# Redesigning a Helical Minibinder Against a Prophage Protein

The target is a prophage protein, shown here as a sequence that may be only one of its domains. A prophage is a viral genome carried within a bacterial one.

Target sequence: MTTITKERIELFIKYPLENGLTRGEQMELARIALASLEREQIRHEHAKWSDSTFGCVGPIGPLKHLSKEALEAAAEPDDLSEWADMQFLLWDAQRRAGISDAEITAAMEDKLKINMKRQWPEPKDGEPRLHIKEPGNSPVTPDGWISCSERMPKKNQNVLISVNFDSDLVEPLICSARNTGSTFRRGQATIKPGNGIEQATHWMPLPEPPQQDGK

The binder is a 93-residue minibinder built mainly from three helices.

Starting design: GDDPDDSPYVRYMKRYLRRNLNRLDRARRRMLARAAGGDEEAARKAAKYARIIAFLQAELAEAESGDRSQYLIDPHELSKLSPPELAAYLRNQ

Everything said below about structure and binding was computed; none of it was measured in a laboratory.

In the starting model, helix 1 of the binder lay along the target's 169–176 stretch. Its Tyr9 hydrogen-bonded to Ser176 and Arg186, Tyr16 reached the backbone of Glu171 and Leu173, and Arg19 and Arg23 formed salt bridges with Glu171. Helix 2 set Ile52, Phe55 and Leu56 against the target's Phe165, while Lys48 paired with Asp166, Arg51 with Glu198 and Glu59 with Arg186. Helix 3 placed Pro83 on Ile174, and Leu86 and Leu90 among Leu160, Met204, Leu206 and Pro207.

Each step below tested one or two swaps on the running best, which at first was this starting design.

## Step 1: I52L/D74V

Against the running best, I52L/D74V was predicted to be a far poorer binder, so the starting design stayed in place. Ile52, on helix 2, had rested against the target's Phe165, while Asp74, in the loop before helix 3, had no steady contact. The variant gave no pose reliable enough to read new contacts from. Leucine is as greasy as isoleucine but differently branched, so shape may have mattered at 52, though the two swaps cannot be separated.

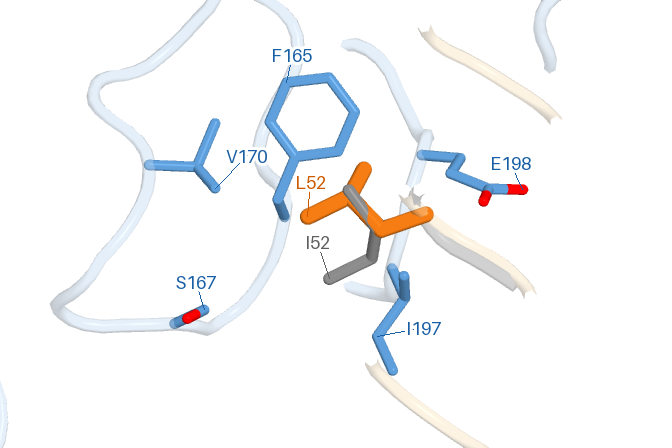
The I52L swap laid onto the earlier design's pose, with the old side chain in gray, the new one in orange, and target residues Phe165, Ser167, Val170, Ile197 and Glu198 in blue. Throughout, dashed lines are the polar contacts of just the one model drawn; only those that persist from model to model count as bonds in the text.

## Step 2: N20K

Versus the running best, the N20K variant was probably the weaker binder, and it was dropped. Asn20, in the middle of helix 1, had touched the target's Val170 and hydrogen-bonded to Glu171. The model of the lysine version was too uncertain to show what replaced those contacts. Lysine's positive charge should attract Glu171, so the likelier problem was its longer, charged chain beside greasy Val170.

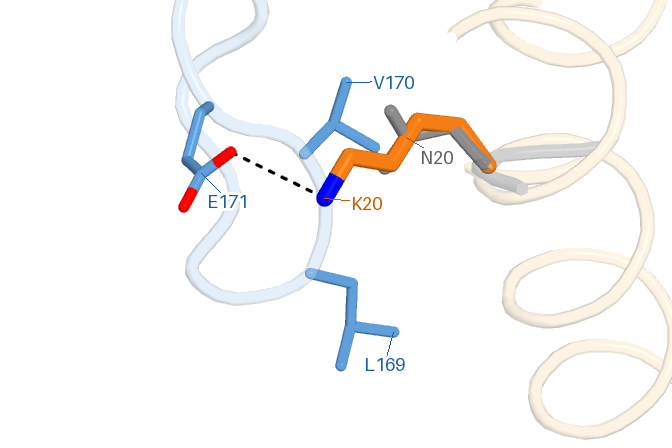
The N20K swap, with target residues Leu169, Val170 and Glu171.

## Step 3: P75I

With P75I, the binder may well have bound the target about as before, and the running best was kept. Pro75 sits in the loop leading to helix 3 and had no steady contact with the target; nor did the isoleucine. The neighboring His76 picked up a contact with the target's Pro210. A swap this far from the target would be expected to have little direct effect.

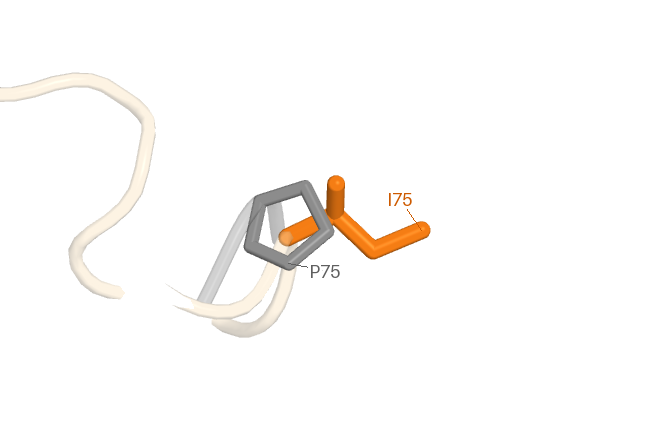
The P75I swap, where no target residue is close enough to be drawn.

## Step 4: N20E/F55Y

The complex between the target and the N20E/F55Y variant was predicted to bind far less tightly than the running best, which therefore remained. Asn20 had its contacts with Val170 and Glu171; Phe55, on helix 2, had lain against the target's Phe165, Ile191 and Glu198. Again the variant's pose was too uncertain to read. Glutamate at 20 would bring a negative charge toward the target's negative Glu171, a plausible source of trouble, but the share owed to tyrosine at 55 is unknown.

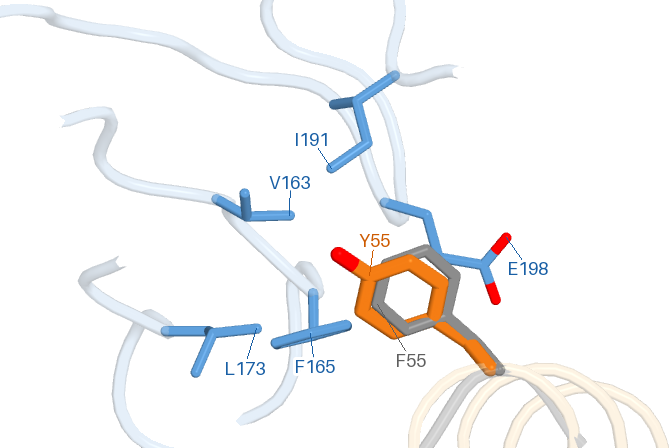
The F55Y swap laid onto the earlier design's pose, with target residues Val163, Phe165, Leu173, Ile191 and Glu198.

## Step 5: F55I/A58R

Against the running best, F55I/A58R was predicted to be a better binder, and it became the new running best. Phe55 had touched Phe165, Ile191 and Glu198; Ile55 kept only Glu198. Ala58, one turn further along helix 2, had made no steady contact, but Arg58 formed a salt bridge with Glu198, as opposite charges favor. Arg51 lost its own salt bridge to that same residue. The binder also shifted, bringing Tyr9 onto Cys175 and Tyr12 onto Leu173, with Tyr12 hydrogen-bonding to the backbone of Ile174. The gain belongs to the pair, since neither swap was tried alone.

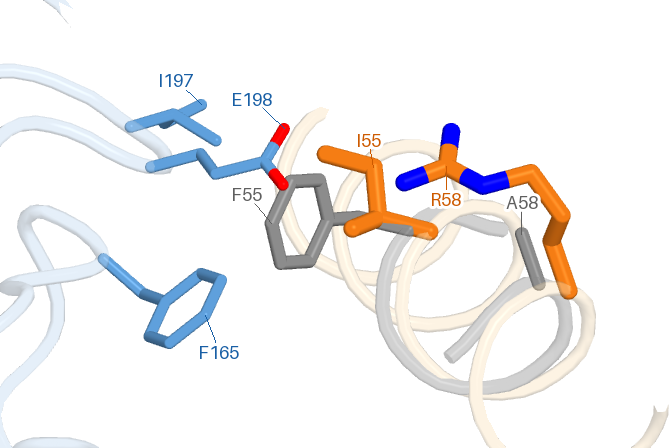
The F55I and A58R swaps, with the old binder laid onto the new pose and target residues Phe165, Ile197 and Glu198.

## Step 6: P84V

Versus the running best, the P84V variant was probably an equally good binder, give or take, and it was not carried forward. Pro84, near the start of helix 3, had only grazed the target's Ile174, and Val84 made no steady contact. The pose moved, and Ala87 lost its contact with Met204. With so little contact at 84 to begin with, a small effect is unsurprising.

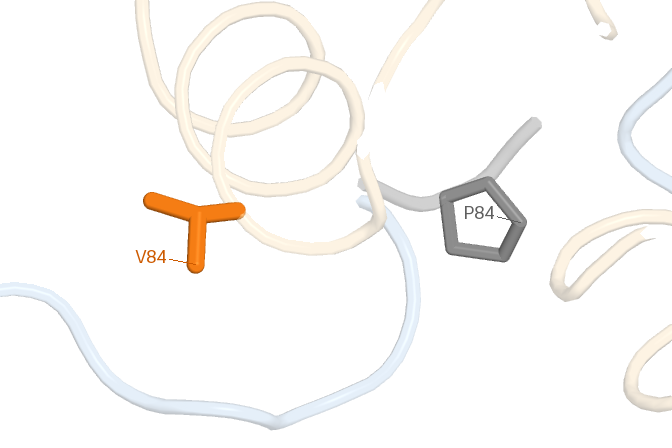
The P84V swap, with the old binder laid onto the new pose and no target residue close enough to be drawn.

## Step 7: Y16F

With Y16F, the binder may well have bound the target much as before, so the running best did not change. Tyr16, on helix 1, had hydrogen-bonded to the backbone of Glu171 and lain against Glu171, Pro172 and Leu173. Phenylalanine gave up the hydrogen bond, kept those three neighbors, and added Phe165 and Val170. The extra greasy contact may have paid for the lost polar one.

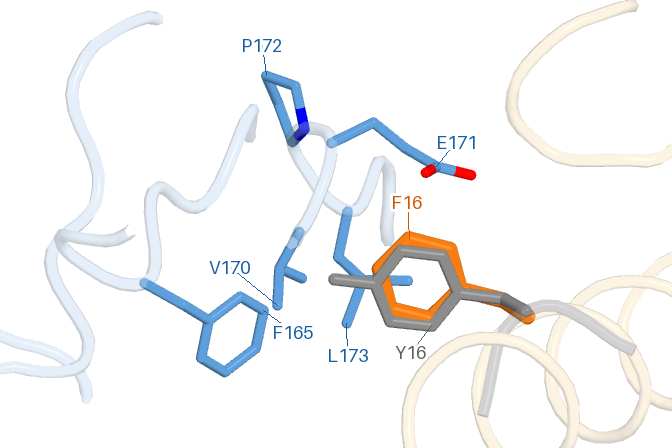
The Y16F swap, with target residues Phe165, Val170, Glu171, Pro172 and Leu173.

## Step 8: N20P/R23L

The complex between the target and the N20P/R23L variant was predicted to bind less tightly than the running best, which held its place. Asn20 had touched Val170 and hydrogen-bonded to the backbone of Glu171; Pro20 kept only Val170. Arg23 had bonded to the backbone of Leu169 and formed a salt bridge with Glu171, whereas Leu23 made only slight contact with Leu169. The pose shifted as well, and Tyr9 lost its contacts with Cys175 and Ser176. Uncharged leucine cannot form a salt bridge with Glu171, which probably hurt, though proline's share is unresolved.

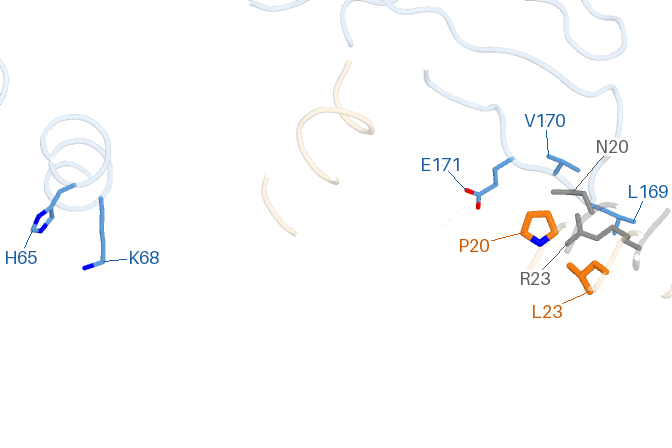
The N20P and R23L swaps, with target residues His65, Lys68, Leu169, Val170 and Glu171.

## Step 9: E59K/P83L

Against the running best, E59K/P83L was predicted to leave binding about the same, and it was set aside. Glu59, on helix 2, had paired with the target's Arg186 while sitting near the like-charged Glu198. Lys59 reversed the arrangement, pairing with Glu198 and touching Leu173. Pro83, at the start of helix 3, had rested on Ile174, a contact Leu83 did not keep. Tyr9 also lost its hydrogen bonds to Ser176. One salt bridge replacing another may help explain the near-tie, but the swaps were not separated.

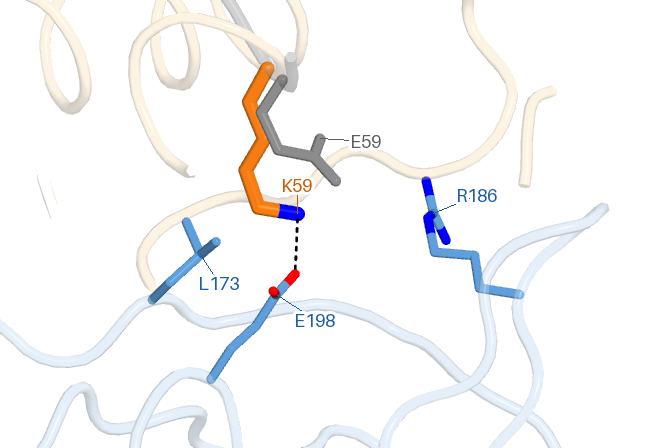
The E59K swap, with target residues Leu173, Arg186 and Glu198.

## Step 10: I73T

Versus the running best, the I73T variant was probably about as good a binder, and the running best stayed. Ile73, in the loop before helix 3, had touched the target's Ser176. Thr73, smaller and more polar, made only a faint contact with Pro209. The contact at Ser176 therefore seems to have contributed little.

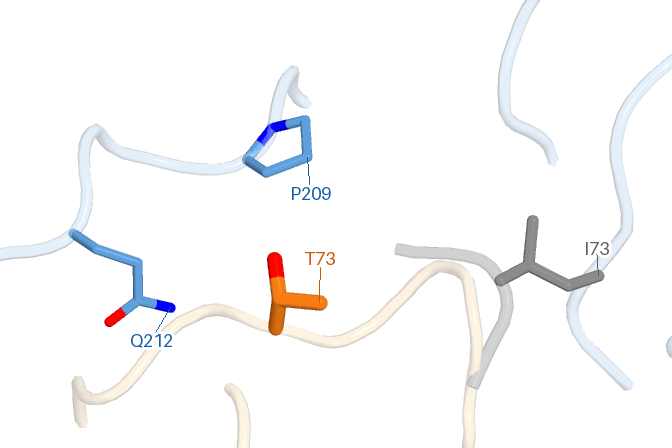
The I73T swap, with the old binder laid onto the new pose and target residues Pro209 and Gln212.

## Step 11: R30L/I73E

With R30L/I73E, the binder may well have bound the target more avidly, and this pair was carried forward. Arg30, toward the end of helix 1, had no steady contact with the target, and neither did Leu30. Ile73 had touched Ser176, while Glu73 touched nothing steadily. The contacts do not explain the gain, and nothing here shows which swap supplied it.

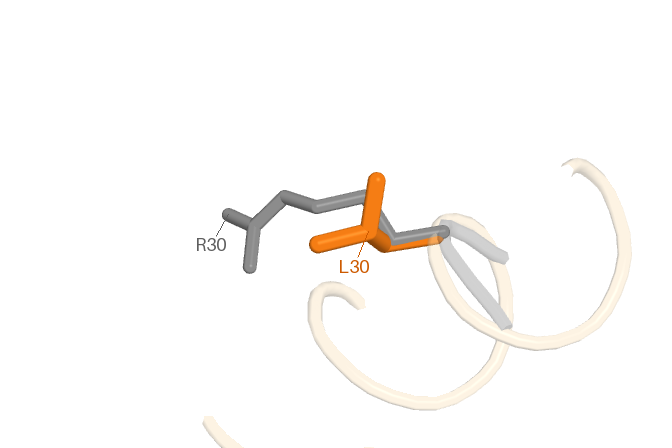
The R30L swap, with the old binder laid onto the new pose and no target residue close enough to be drawn.

## Step 12: Y16E

The complex between the target and the Y16E variant was predicted to bind less tightly than the running best, so the tyrosine stayed. Tyr16 had its hydrogen bond to the backbone of Glu171 and its contacts with Glu171, Pro172 and Leu173. Glu16 lost them all and sat near Glu171, where two negative charges would be expected to repel. Asn20 and Arg23 also lost their hydrogen bonds to the target's backbone.

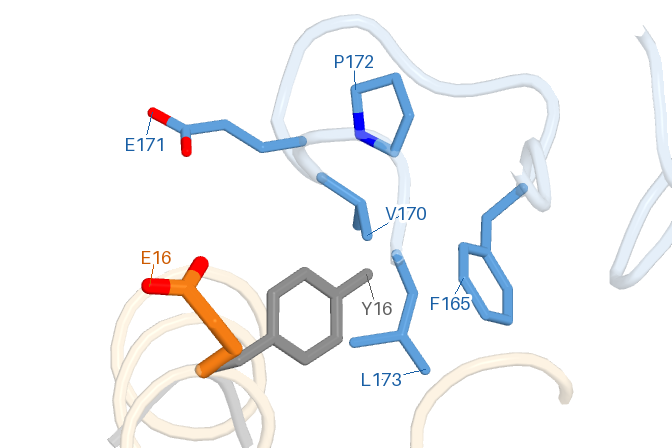
The Y16E swap, with target residues Phe165, Val170, Glu171, Pro172 and Leu173.

## Step 13: L24W/I52A

Against the running best, L24W/I52A was predicted to be a far poorer binder, and it was rejected. Leu24, on helix 1, had touched Leu169 and Val170; Ile52, on helix 2, had touched Phe165 and Ile197. The variant's pose could not be trusted enough to list its contacts. Tryptophan is much bulkier than leucine, and alanine much smaller than isoleucine, so poor fit at either place is plausible.

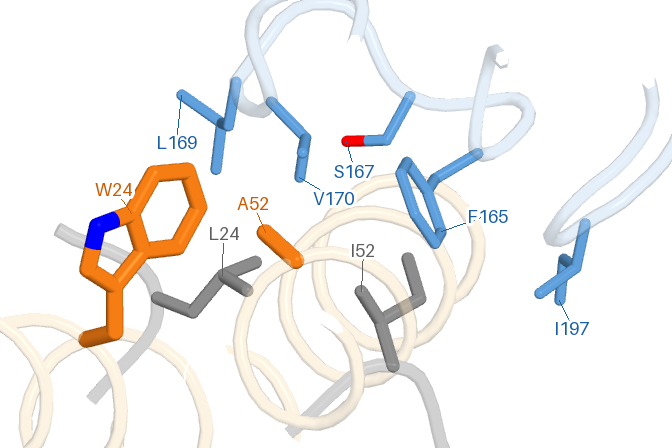
The L24W and I52A swaps laid onto the earlier design's pose, with target residues Phe165, Ser167, Leu169, Val170 and Ile197.

## Step 14: D5N/R26W

Versus the running best, the D5N/R26W variant was probably an equally good binder, or close to it, and it was not adopted. Asp5, in the loop before helix 1, had no steady contact, and Asn5 gained none. Arg26, on helix 1, had also been free of the target, but Trp26 hydrogen-bonded to Asp51 and touched Cys56. Arg19 and Arg23 gained contacts around residues 96–99 of the target, while Asn20 lost its hydrogen bond to the backbone of Glu171. The contacts do not show why these additions brought no clear gain.

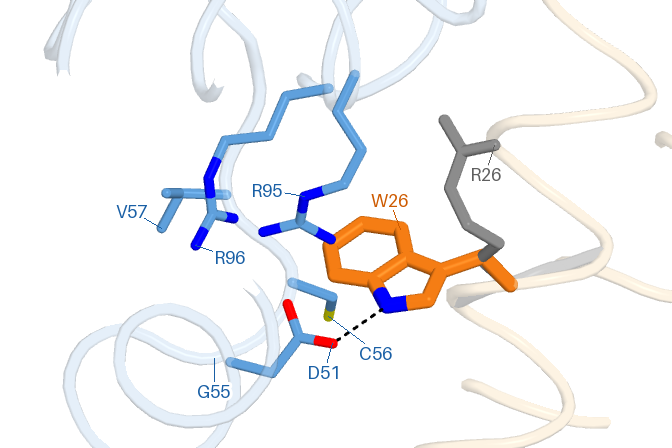
The R26W swap, with the old binder laid onto the new pose and target residues Asp51, Gly55, Cys56, Val57, Arg95 and Arg96.

## Step 15: L17S

With L17S, the binder may well have bound the target more avidly, and the serine was carried forward. Position 17, on helix 1, made no steady contact with the target before or after. Elsewhere, Met13 gained contact with Cys175 and Tyr16 a hydrogen bond to the backbone of Leu173, while Asn20 lost its bond to the backbone of Glu171 and Ile52 its contact with Ile197. This mixed exchange does not clearly account for the improvement.

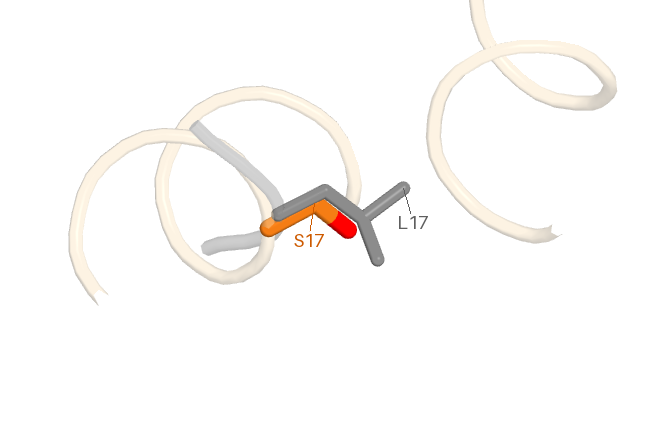
The L17S swap, where no target residue is close enough to be drawn.

## Step 16: Y12V/R19H

The complex between the target and the Y12V/R19H variant was predicted to bind far less tightly than the running best, which was retained. Tyr12, on helix 1, had touched Leu173 and hydrogen-bonded to the backbone of Ile174; Val12 made no steady contact. Arg19 had formed a salt bridge with Glu171, but His19 made only slight contact with it. The pose shifted, and Tyr9, Met13 and Tyr16 lost contacts too. Valine has neither a ring nor a hydroxyl to replace tyrosine's contacts, though the histidine may share the blame.

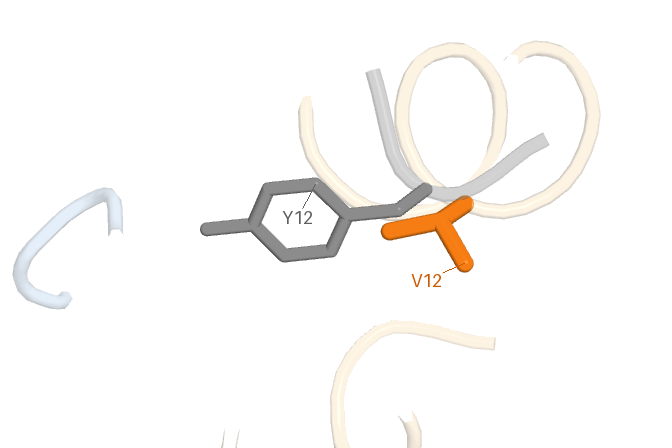
The Y12V swap, with the old binder laid onto the new pose and no target residue close enough to be drawn.

## Step 17: Y12F

Against the running best, Y12F was predicted to be a poorer binder, and Tyr12 was kept. Phe12 still touched Leu173 but lost the hydrogen bond to the backbone of Ile174. Tyr9 and Tyr16 each lost a backbone hydrogen bond as the pose shifted, although Tyr9 gained one to Arg186. Phenylalanine differs from tyrosine only in lacking the hydroxyl, so that polar group probably matters here.

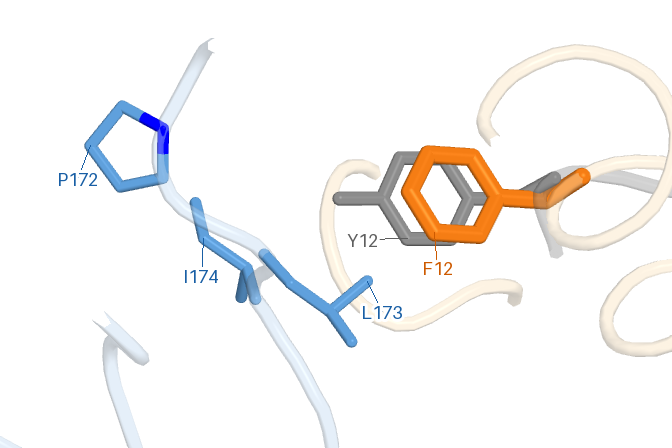
The Y12F swap, with target residues Pro172, Leu173 and Ile174.

## The final design

The overall best was the design reached at step 15, carrying L17S, R30L, F55I, A58R and I73E. It was predicted to bind far better than the starting design.

Final design: GDDPDDSPYVRYMKRYSRRNLNRLDRARRLMLARAAGGDEEAARKAAKYARIIAILQRELAEAESGDRSQYLEDPHELSKLSPPELAAYLRNQ

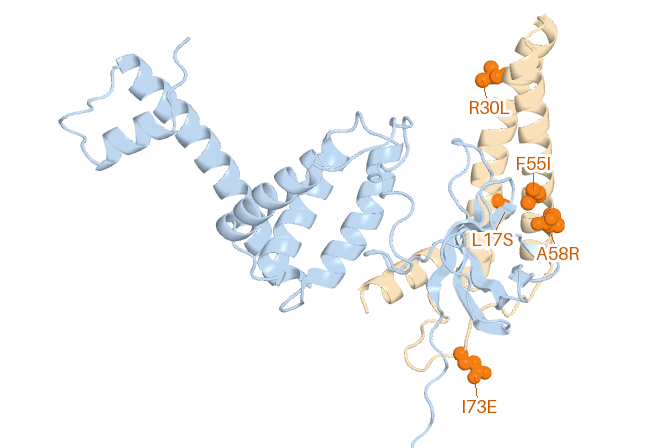
The whole final complex, with the target in pale blue, the binder in pale orange, and the side chains that differ from the start as orange spheres.

## What this target wants from a binder

The predictions favor a first helix that lies along target residues 169–176 and combines aromatic rings with polar reach. Position 12 favors tyrosine: losing only the hydroxyl was predicted to hurt. Position 16 needs a ring more than a hydroxyl, since phenylalanine roughly matched tyrosine while glutamate did worse. Asparagine is the best choice seen at 20; lysine alone was worse, and glutamate and proline appeared only in losing pairs. Arginines at 19 and 23 suit the negative Glu171, although their replacements were always tested alongside another swap.

On helix 2, a greasy side chain at 52 meets Phe165. Isoleucine outlasted leucine and alanine, but both came with a second swap. Isoleucine at 55 and arginine at 58 are favored as a pair; Arg58's salt bridge with Glu198 does not appear among the final contacts, so its role remains open. At 59, either charge may serve, because Arg186 and Glu198 offer opposite partners. Lys48, facing Asp166, was never varied.

On helix 3, Leu86, Ala87 and Leu90 form greasy contacts around Leu160, Met204, Leu206 and Pro207, but they too were untested. Positions 83 and 84 looked tolerant, the former only within a pair.

The predictions advise against negative charge near Glu171 and against trading away the tyrosine at 12. They also warn against judging a swap by contacts alone: new ones at 26 brought no clear gain, while serine at 17 helped without touching the target.